Designing a Nanobody Against the Glycerol Operon Regulatory Protein

The target, a glycerol operon regulatory protein from the Terrabacteria group, had this sequence: MSNGVEAGRDGALIRSVDRAVAILDVLAVGGWKAGAEVARELGVHRSTALRLLATLERHGLVERDRRTAKYRLGGRLVQLASAVRGEADLRLAARPVCEALARTVSETVTLDVLDGDEIVPVEQALGSTSVVSVNWLGTRSPAHCAASGKVILAFGPEAIRSRFLTRPLERRTSRTIVDRAQLESQLDAALAAGYAHTTEELEVGLSAIAAPVRAPGGDVVAALDVSGPAHRFGDESLRELVARTREAADDLSRRLGYRPQARARDVPKT

The starting nanobody had this sequence: QVQLQESGGGLVQAGGSLRLSCAASGNTSRIFNMGWYRQAPGKEREFVAAIFSNGRTKYADSVKGRFTISRDNAKNTVYLQMNSLKPEDTAVYYCASISYGYWGQGTQVTVSS

Predicted structure:
């Protein structure tokens, strides 16, 4: 499933640890799952899955509903996530920027990260004209269908981009770019322009604009995304939306400590 | 960190040619997608040309066929050959490490009629 950095899954691993991590992946889809369902997805005997789930529950990594005996991810994961450098700082810095941008453009704003081949929003602010309140938080979308995915792939390490381009490209709509050469051309254009724009590639009627968010070293670690009904992203509005999105992404990068001329002087003199 | 230094700008008559150079130093593992941008007085900075890690190139429509971007990886240097120059090409030209957002200080190109 995820093509991120996967350690080996073979018999050279401590099997019980590998399976416990796989349970977390199964439950990360969301919702409540029965132990039998978890066992089926892991391909293990029910008793093995139940012992692993009990161990994870004891440590707060899964939560069991007392009435239904179903499982979901537990609250200890939030604590562990906050100890991971970068993401917690990113979300805290991003919230006010997302909220301000959403107020300014009146569209849904998300901060998106790449996990494997998929885009995952980690912050969201709703604009005043969001008739349908879509909760994007934690949803997973193929990176090639999302403006934010195109930004992160375009600015990211060549190895990541190259690996992504060797995999089948899922078609989500009739407008999804599934031709590898065409996608690569769009990534090149996003690099040159400093943003990406998609029209109905993930869902019919959905448009998005995304711009890169940089860590202090200049690496692009996220994308700031503005999305909404495609008819509101027409030529008349598009220039302003792009400008506002890029400004907000630069603001967030500065809040994270990124300096555009790190150790160099400002460039333009009049 | 990466430092970018442009050179080769100057004054040239319309129809003439110039070759700009951009030498990279410091952490040169961060110079695989490189580009040239330009800014005329009172205008926004605009894209001119890019050369990507696999050798692909991209040009703004206004310079296509007249400008050629190239690189010498052994010297960590990117070039912009500008031919058939026009007065509207007058600007400060900036080299950039696109992927990491590093910019040079710029070099002035002035095309007189």
């Amino acid at each position: 499933m995820s093509n991120g950095v996967e350690a080996g899954r073979d018999g050279a691993l401590i099997r019980s640890v590998d399976r416990a991590v796989a349970i977390l992946d199964v439950l990360a889809v969301g919702g409540w799952k029965a132990g039998a369902e978890v066992a089926r997805e892991l391909g293990v005997h029910r008793s093995t899955a139940l012992r692993l789930l009990a161990t994870l529950e004891r440590h707060g990594l899964v939560e069991r509903d007392r009435r239904t005996a179903k499982y979901r991810l537990g609250g200890r994961l939030v604590q562990l996530a906050s100890a991971v450098r970068g993401e917690a700082d990113l979300r805290l810095a991003a919230r006010p920027v997302c909220e301000a941008l959403a107020r300014t453009v009146s569209e849904t704003v998300t901060l998106d990260v790449l996990d494997g081949d998929e885009i995952v929003p980690v912050e969201q602010a709703l604009g005043s004209t969001s008739v349908v309140s879509v909760n994007w938080l934690g949803t997973r979308s193929p990176a090639h269908c999302a403006a934010s995915g195109k930004v992160i792939l375009a600015f990211g390490p060549e190895a990541i981009r190259s690996r992504f381009l060797t995999r089948p490209l899922e078609r989500r709509t009739s407008r999804t770019i599934v031709d590898r050469a065409q996608l690569e051309s769009q990534l090149d254009a996003a690099l040159a322009a400093g943003y990406a724009h998609t029209t109905e590639e993930l869902e019919v009627g959905l448009s998005a604009i995304a711009a890169p968010v940089r860590a202090p070293g200049g690496d692009v670690v996220a994308a700031l995304d503005v999305s909404g009904p495609a008819h509101r992203f027409g030529d008349e509005s598009l220039r302003e939306l792009v400008a506002r999105t890029r400004e907000a992404a630069d603001d967030l990068s500065r809040r994270l400590g990124y300096r555009p001329q790190a150790r160099a002087r400002d460039v333009p003199k009049t | 960190q990466v430092q970018l230094q442009e050179s080769g700008g100057g004054l040239v008559q319309a129809g003439g040619s110039l070759r700009l150079s951009c030498a990279a130093s410091g952490n040169t593992s961060r110079i695989f997608n490189m580009g040239w941008y330009r800014q005329a007085p009172g205008k926004e900075r605009e894209f001119v040309a890019a050369i990507f890690s696999n050798g692909r190139t991209k040009y703004a429509d206004s310079v296509k066929g007249r400008f050629t971007i190239s690189r010498d990886n052994a010297k960590n240097t990117v070039y912009l050959q500008m031919n058939s120059l026009k007065p509207e090409d007058t600007a400060v030209y900036y080299c950039a490490s696109i992927s990491y957002g590093y910019w040079g200080q710029g070099t002035q190109v002035t095309v007189s009629s």

Residues are numbered sequentially along each chain, not by an antibody convention. All structures and binding effects described here were predicted by computer, not measured in a laboratory.

The site combined a helical surface (target Glu158, Glu184, Asp188, Leu191 and Ala192) with the strand residue Arg214 and loops bearing Gly217 to Asp219 and Tyr258. The nanobody's CDR2 and framework residues Tyr37 and Phe47 met the helices. Its CDR3 ran from Leu191 past Arg214 to the loops, which CDR1 also reached.

Variant 1. Binder phenylalanine 52 was changed to tyrosine, and tyrosine 102 to aspartate. Under these edits, interaction with the target was predicted to be disfavoured. Phe52, in CDR2, had rested against target Asp188 and Leu191, while Tyr102, in CDR3, had hydrogen-bonded to the backbone of Gly217. The variant could not be placed reliably on the target, so either the added hydroxyl or the exchange of a ring for a charge could have been responsible. The starting design was kept.

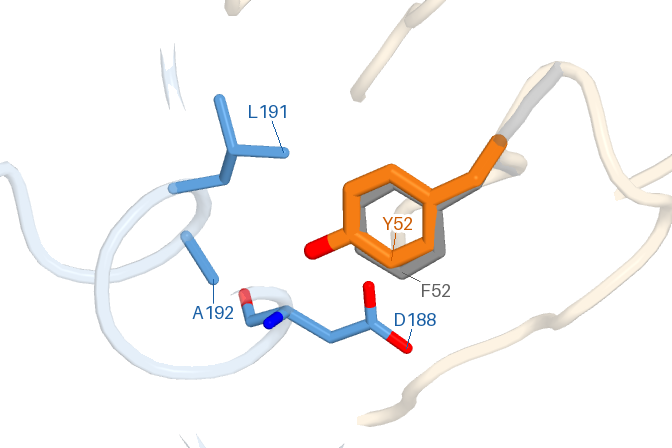
Phenylalanine 52 to tyrosine, laid onto the earlier pose near target Asp188, Leu191 and Ala192, with the old side chain gray, the new one orange and target residues blue. Dashes in these pictures mark polar contacts in a single prediction; the text counts only contacts that most of the models share.

Variant 2. Binder isoleucine 31 was changed to valine, asparagine 54 to serine, lysine 58 to leucine, and isoleucine 98 to leucine. Once these edits were made, the modelled interaction was strengthened. Leu98, in CDR3, kept its predecessor's packing on target Leu191 and backbone hydrogen bond to Arg214, and binder Asn33 now met Leu191 too. Val31 and Ser54 had no lasting contacts, and Leu58 only grazed Ala189 and Ala192, where the lysine had packed. A better fit around Leu191 may have helped, but no edit could be credited alone. All four were carried forward.

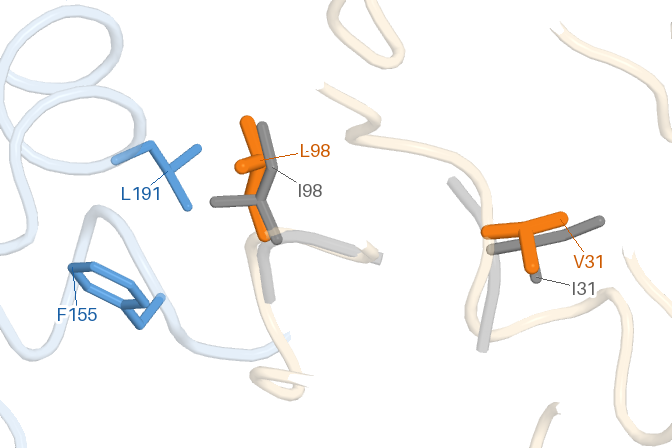
Isoleucine 98 to leucine and isoleucine 31 to valine, with target Phe155 and Leu191.

Variant 3. Binder threonine 28 was changed to isoleucine, and serine 99 to threonine. Of the best design so far and this variant, the better predicted binder was the variant. Thr99, in CDR3, preserved the backbone bond to target Arg214 and added packing on Phe155, plausibly through its extra methyl group. Position 28 stayed clear of the target. The pose also shifted, and the backbone of binder Val2 bonded to target Gln261, so the gain may have had several sources. Both edits were retained.

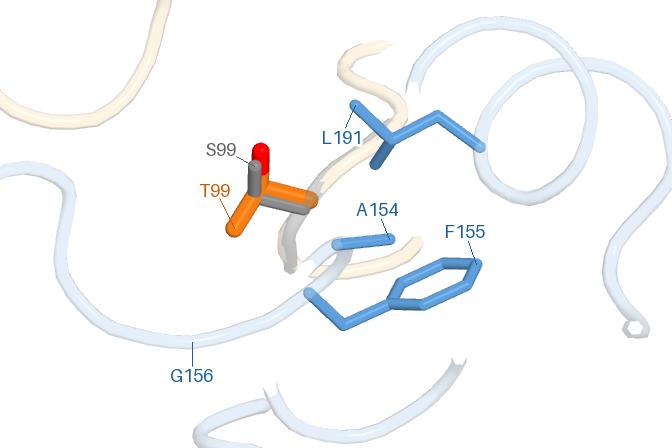
Serine 99 to threonine, with target Ala154, Phe155, Gly156 and Leu191.

Variant 4. Binder arginine 56 was changed to tryptophan, and glycine 101 to leucine. The computed effect on binding was severely detrimental, and no dependable pose emerged. Arg56, in CDR2, had formed salt bridges with target Glu184 and Asp188, despite lying near the positive Arg161. Tryptophan could not supply that charge. Gly101, in CDR3, had bonded through its backbone to target Tyr258, where a side chain may have been hard to accommodate. Both edits were dropped.

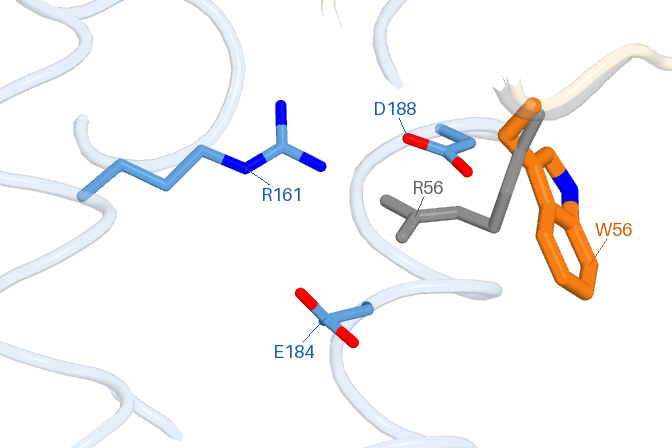
Arginine 56 to tryptophan, laid onto the earlier pose near target Arg161, Glu184 and Asp188.

Variant 5. Binder leucine 58 was changed to asparagine, and leucine 98 to tryptophan. This variant was expected to bind far less tightly than the best design so far, and its position on the target was uncertain. Leu58 had been peripheral, whereas Leu98 had engaged target Leu191 and Arg214. The bulky indole at 98 was therefore the likelier cause, though it was not tested alone. Neither edit was kept.

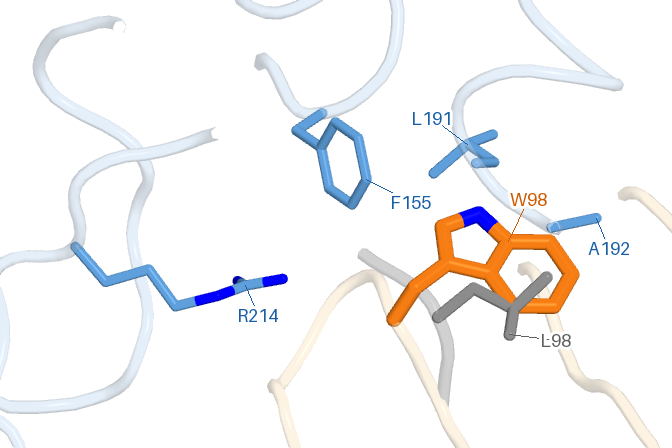
Leucine 98 to tryptophan, laid onto the earlier pose near target Phe155, Leu191, Ala192 and Arg214.

Variant 6. Binder leucine 58 was changed to phenylalanine, leucine 98 to proline, tyrosine 100 to phenylalanine, and tyrosine 102 to asparagine. Relative to the best design so far, these edits made the predicted interaction much weaker, leaving no reliable pose. Three fell in the CDR3 stretch that had hydrogen-bonded to target Arg214, Gly217 and Tyr258. Proline lacks an amide hydrogen and restricts the backbone, so it may have disturbed this arrangement. All four were discarded.

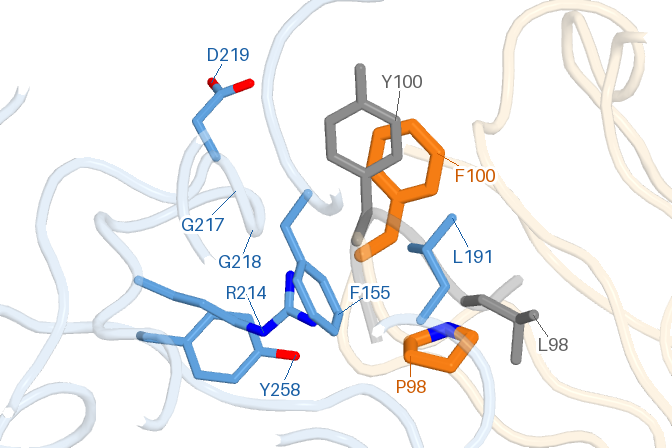
Tyrosine 100 to phenylalanine and leucine 98 to proline, laid onto the earlier pose near target Leu191, Arg214, Gly218, Asp219 and Tyr258.

Variant 7. Binder tyrosine 100 was changed to histidine. Under this single edit, interaction with the target was predicted to be favoured. Like the tyrosine, His100 lay against target Gly218 and Asp219 and bonded through its backbone to Tyr258. It lost the backbone bond to Arg214 but gained a hydrogen bond to Asp219, and framework Arg45 reached the backbone of target Asp266. A compact ring able to donate a hydrogen bond apparently suited this acidic loop. His100 was carried forward.

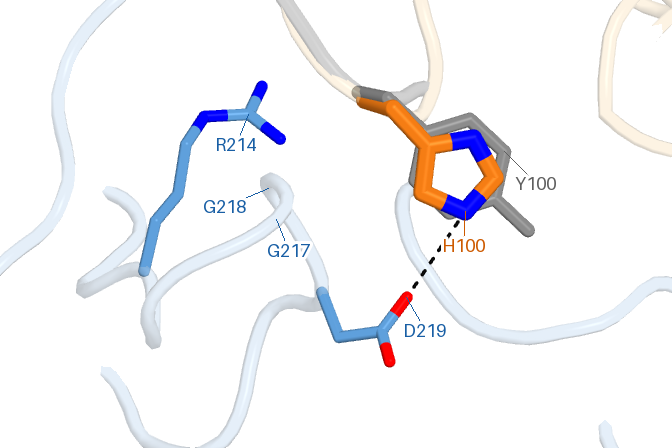
Tyrosine 100 to histidine, with target Arg214, Gly217, Gly218 and Asp219.

Variant 8. In CDR1, arginine 30 was changed to glutamine, and phenylalanine 32 to lysine. Once both edits were made, the computed interaction was strengthened. Gln30 kept the hydrogen bond to the backbone of target Gly217 but gave up the arginine's salt bridge with Asp219. Lys32 lost the phenylalanine's faint contact with Glu158. These losses did not explain the gain, which may have been indirect: binder His100 regained its backbone bond to Arg214, and Tyr102 settled against target Tyr258 and Pro260. His100's packing on Asp219 and the Arg45 bond disappeared. Both edits were retained.

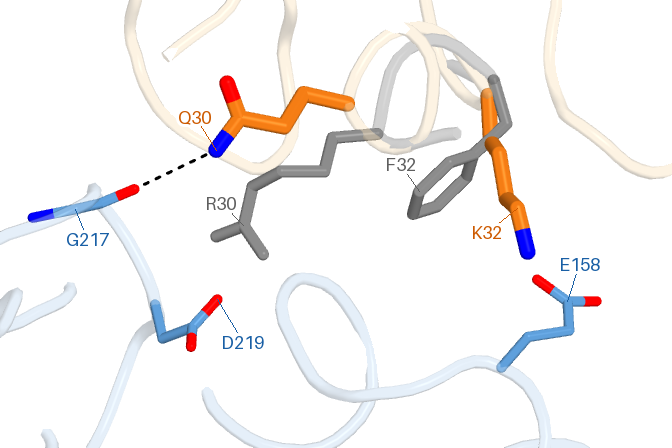
Arginine 30 to glutamine and phenylalanine 32 to lysine, with target Glu158, Gly217 and Asp219.

Variant 9. Binder leucine 98 was changed to tyrosine, and glycine 101 to asparagine. Of the two designs, the best so far was by a wide margin the better predicted binder. The variant had no trustworthy pose. Both edits added bulk where the CDR3 backbone had bonded to target Arg214 and Tyr258, suggesting crowding or an altered loop shape. Neither was kept.

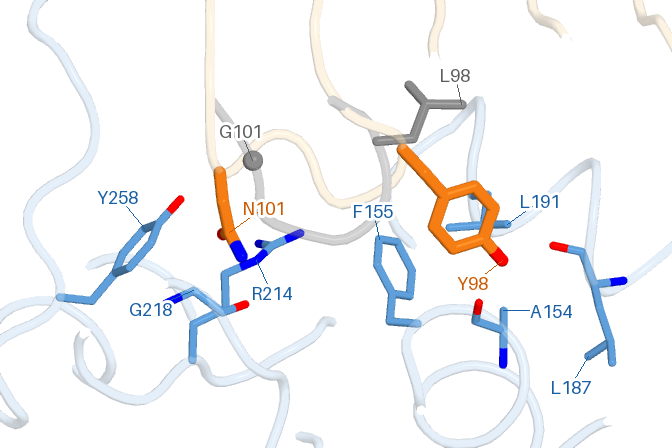
Leucine 98 to tyrosine and glycine 101 to asparagine, laid onto the earlier pose near target Phe155, Leu191, Arg214 and Tyr258.

Variant 10. Binder leucine 58 was changed to threonine, and histidine 100 to aspartate. The modelled effect on binding was strongly detrimental. Asp100 retained the backbone bonds and the contact with target Gly218, but lost the hydrogen bond to Asp219, whose negative charge probably repelled it. Thr58 lost the leucine's marginal contacts. Binder Tyr102 gained packing on Gln261, but the bonds from Gln30 to Gly217 and from Leu98 to Arg214 vanished. Both edits were dropped.

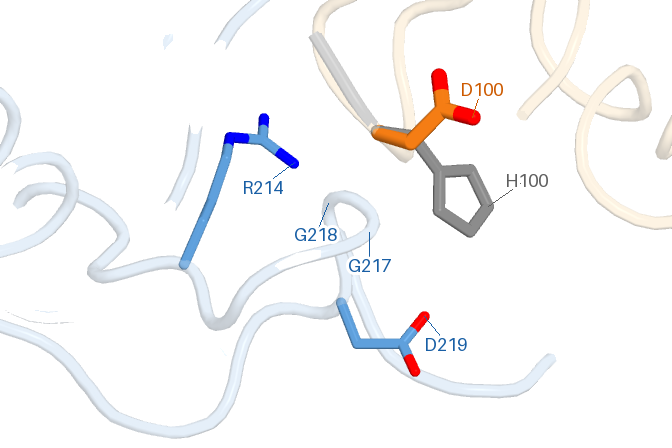
Histidine 100 to aspartate, with target Arg214, Gly217, Gly218 and Asp219.

Variant 11. Binder phenylalanine 52 was changed to aspartate, and glycine 101 to asparagine. The variant was expected to bind much less tightly than the best design so far, and could not be positioned with confidence. Aspartate replaced a ring that had covered target Leu191 and Asp188, presumably sacrificing packing and bringing like charges together. Asn101, shared with variant 9, may also have contributed. Neither edit survived.

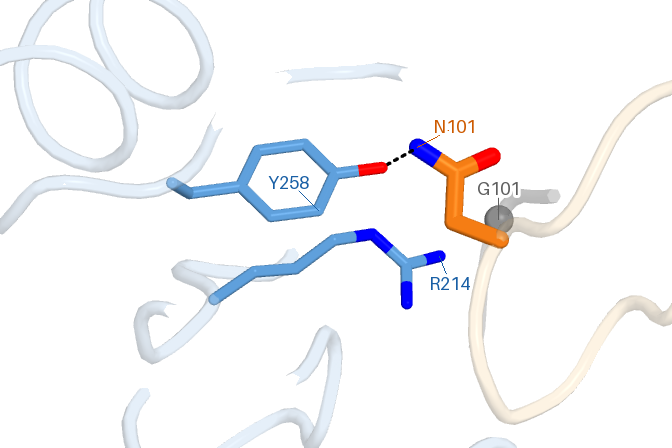
Glycine 101 to asparagine, with target Arg214 and Tyr258.

Variant 12. Binder glutamine 30 was changed to asparagine, asparagine 33 to glycine, leucine 98 to tyrosine, and threonine 99 to aspartate. Relative to the best design so far, the predicted interaction was weaker. Asn30 no longer reached target Gly217, Gly33 lost Leu191, and Asp99 lost Phe155. Tyr98 did fit, contacting Leu191 and Ala192 and keeping the Arg214 bond, but in a shifted pose. Binder Lys32 now engaged target Ala154 to Gly156, while Ser53 lost its hydrogen bond to Glu158 and Arg56 let go of Glu184. The losses seemingly outweighed the gains, and the variant was set aside.

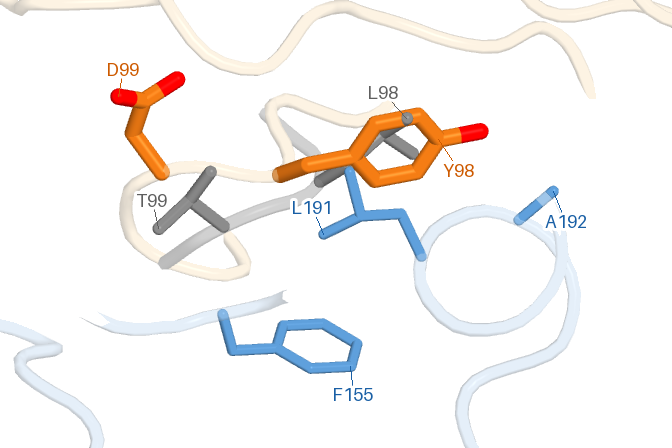
Leucine 98 to tyrosine and threonine 99 to aspartate, with target Phe155, Leu191 and Ala192.

Variant 13. Binder asparagine 33 was changed to lysine, and histidine 100 to serine. Under these edits, interaction was predicted to be heavily disfavoured. Lys33, in CDR1, still packed on target Leu191 and gained a salt bridge with Glu158, but approached the like-charged Arg161. Ser100 kept only the backbone bonds, probably being too small to cover Gly218 or reach Asp219. Binder Thr99 also lost Phe155, and Tyr102 lost its bond to Gly217. Both edits were rejected.

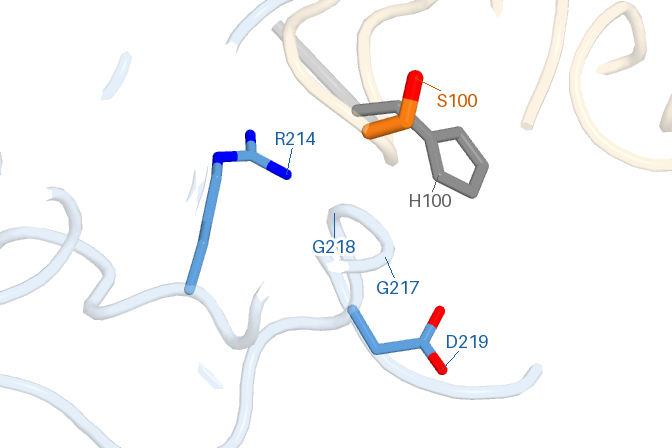
Histidine 100 to serine, with target Arg214, Gly217, Gly218 and Asp219.

Variant 14. Binder phenylalanine 52 was changed to leucine, and leucine 98 to phenylalanine. Once these edits were made, the modelled interaction was badly undermined, with no credible pose. Both original residues had packed on target Leu191. The swap preserved their hydrophobic character, so shape probably mattered here as well. Neither edit was kept.

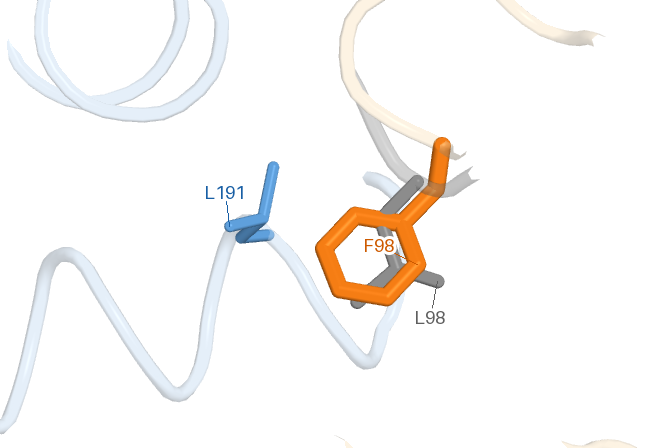
Leucine 98 to phenylalanine, with target Leu191.

The best design overall was variant 8, which combined the edits of variants 2, 3, 7 and 8. It had a confidently modelled interface and was predicted to bind far better than the starting nanobody.

Its sequence was: QVQLQESGGGLVQAGGSLRLSCAASGNISQVKNMGWYRQAPGKEREFVAAIFSSGRTLYADSVKGRFTISRDNAKNTVYLQMNSLKPEDTAVYYCASLTHGYWGQGTQVTVSS

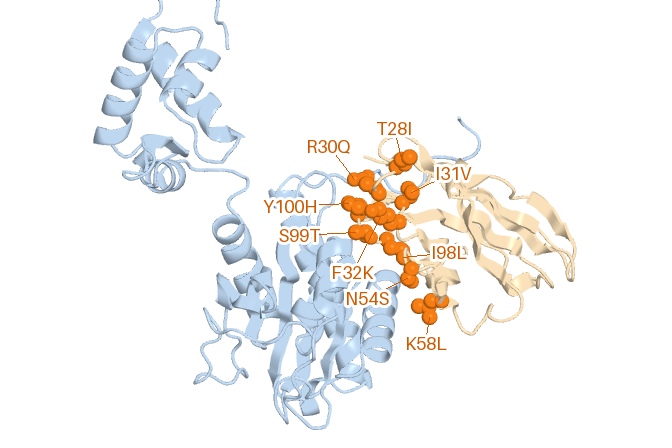
The final complex, with the target pale blue, the binder pale orange and side chains that differ from the start as orange spheres.

On the target's helices, the predictions favoured enclosing Leu191 with binder Phe52, Leu98 and Asn33, with the small, branched Thr99 against Phe155. Framework Tyr37 and Phe47 held Ala192, the positive Arg56 paired with Glu184 and Asp188, and the Ser53 hydroxyl bonded to Glu158. Along the strand and loops, they favoured CDR3 backbone bonds to Arg214 and Tyr258, with glycine at 101, a hydrogen-bonding histidine at 100 beside Asp219, and Gln30 and Tyr102 reaching the backbone of Gly217.

The predictions argued against replacing Phe52, Arg56 or Gly101, against aromatics or proline at 98, against aspartate or serine at 100, and against lysine at 33 near target Arg161. Only histidine 100 was tested alone, so the other preferences remained inferences from combined edits.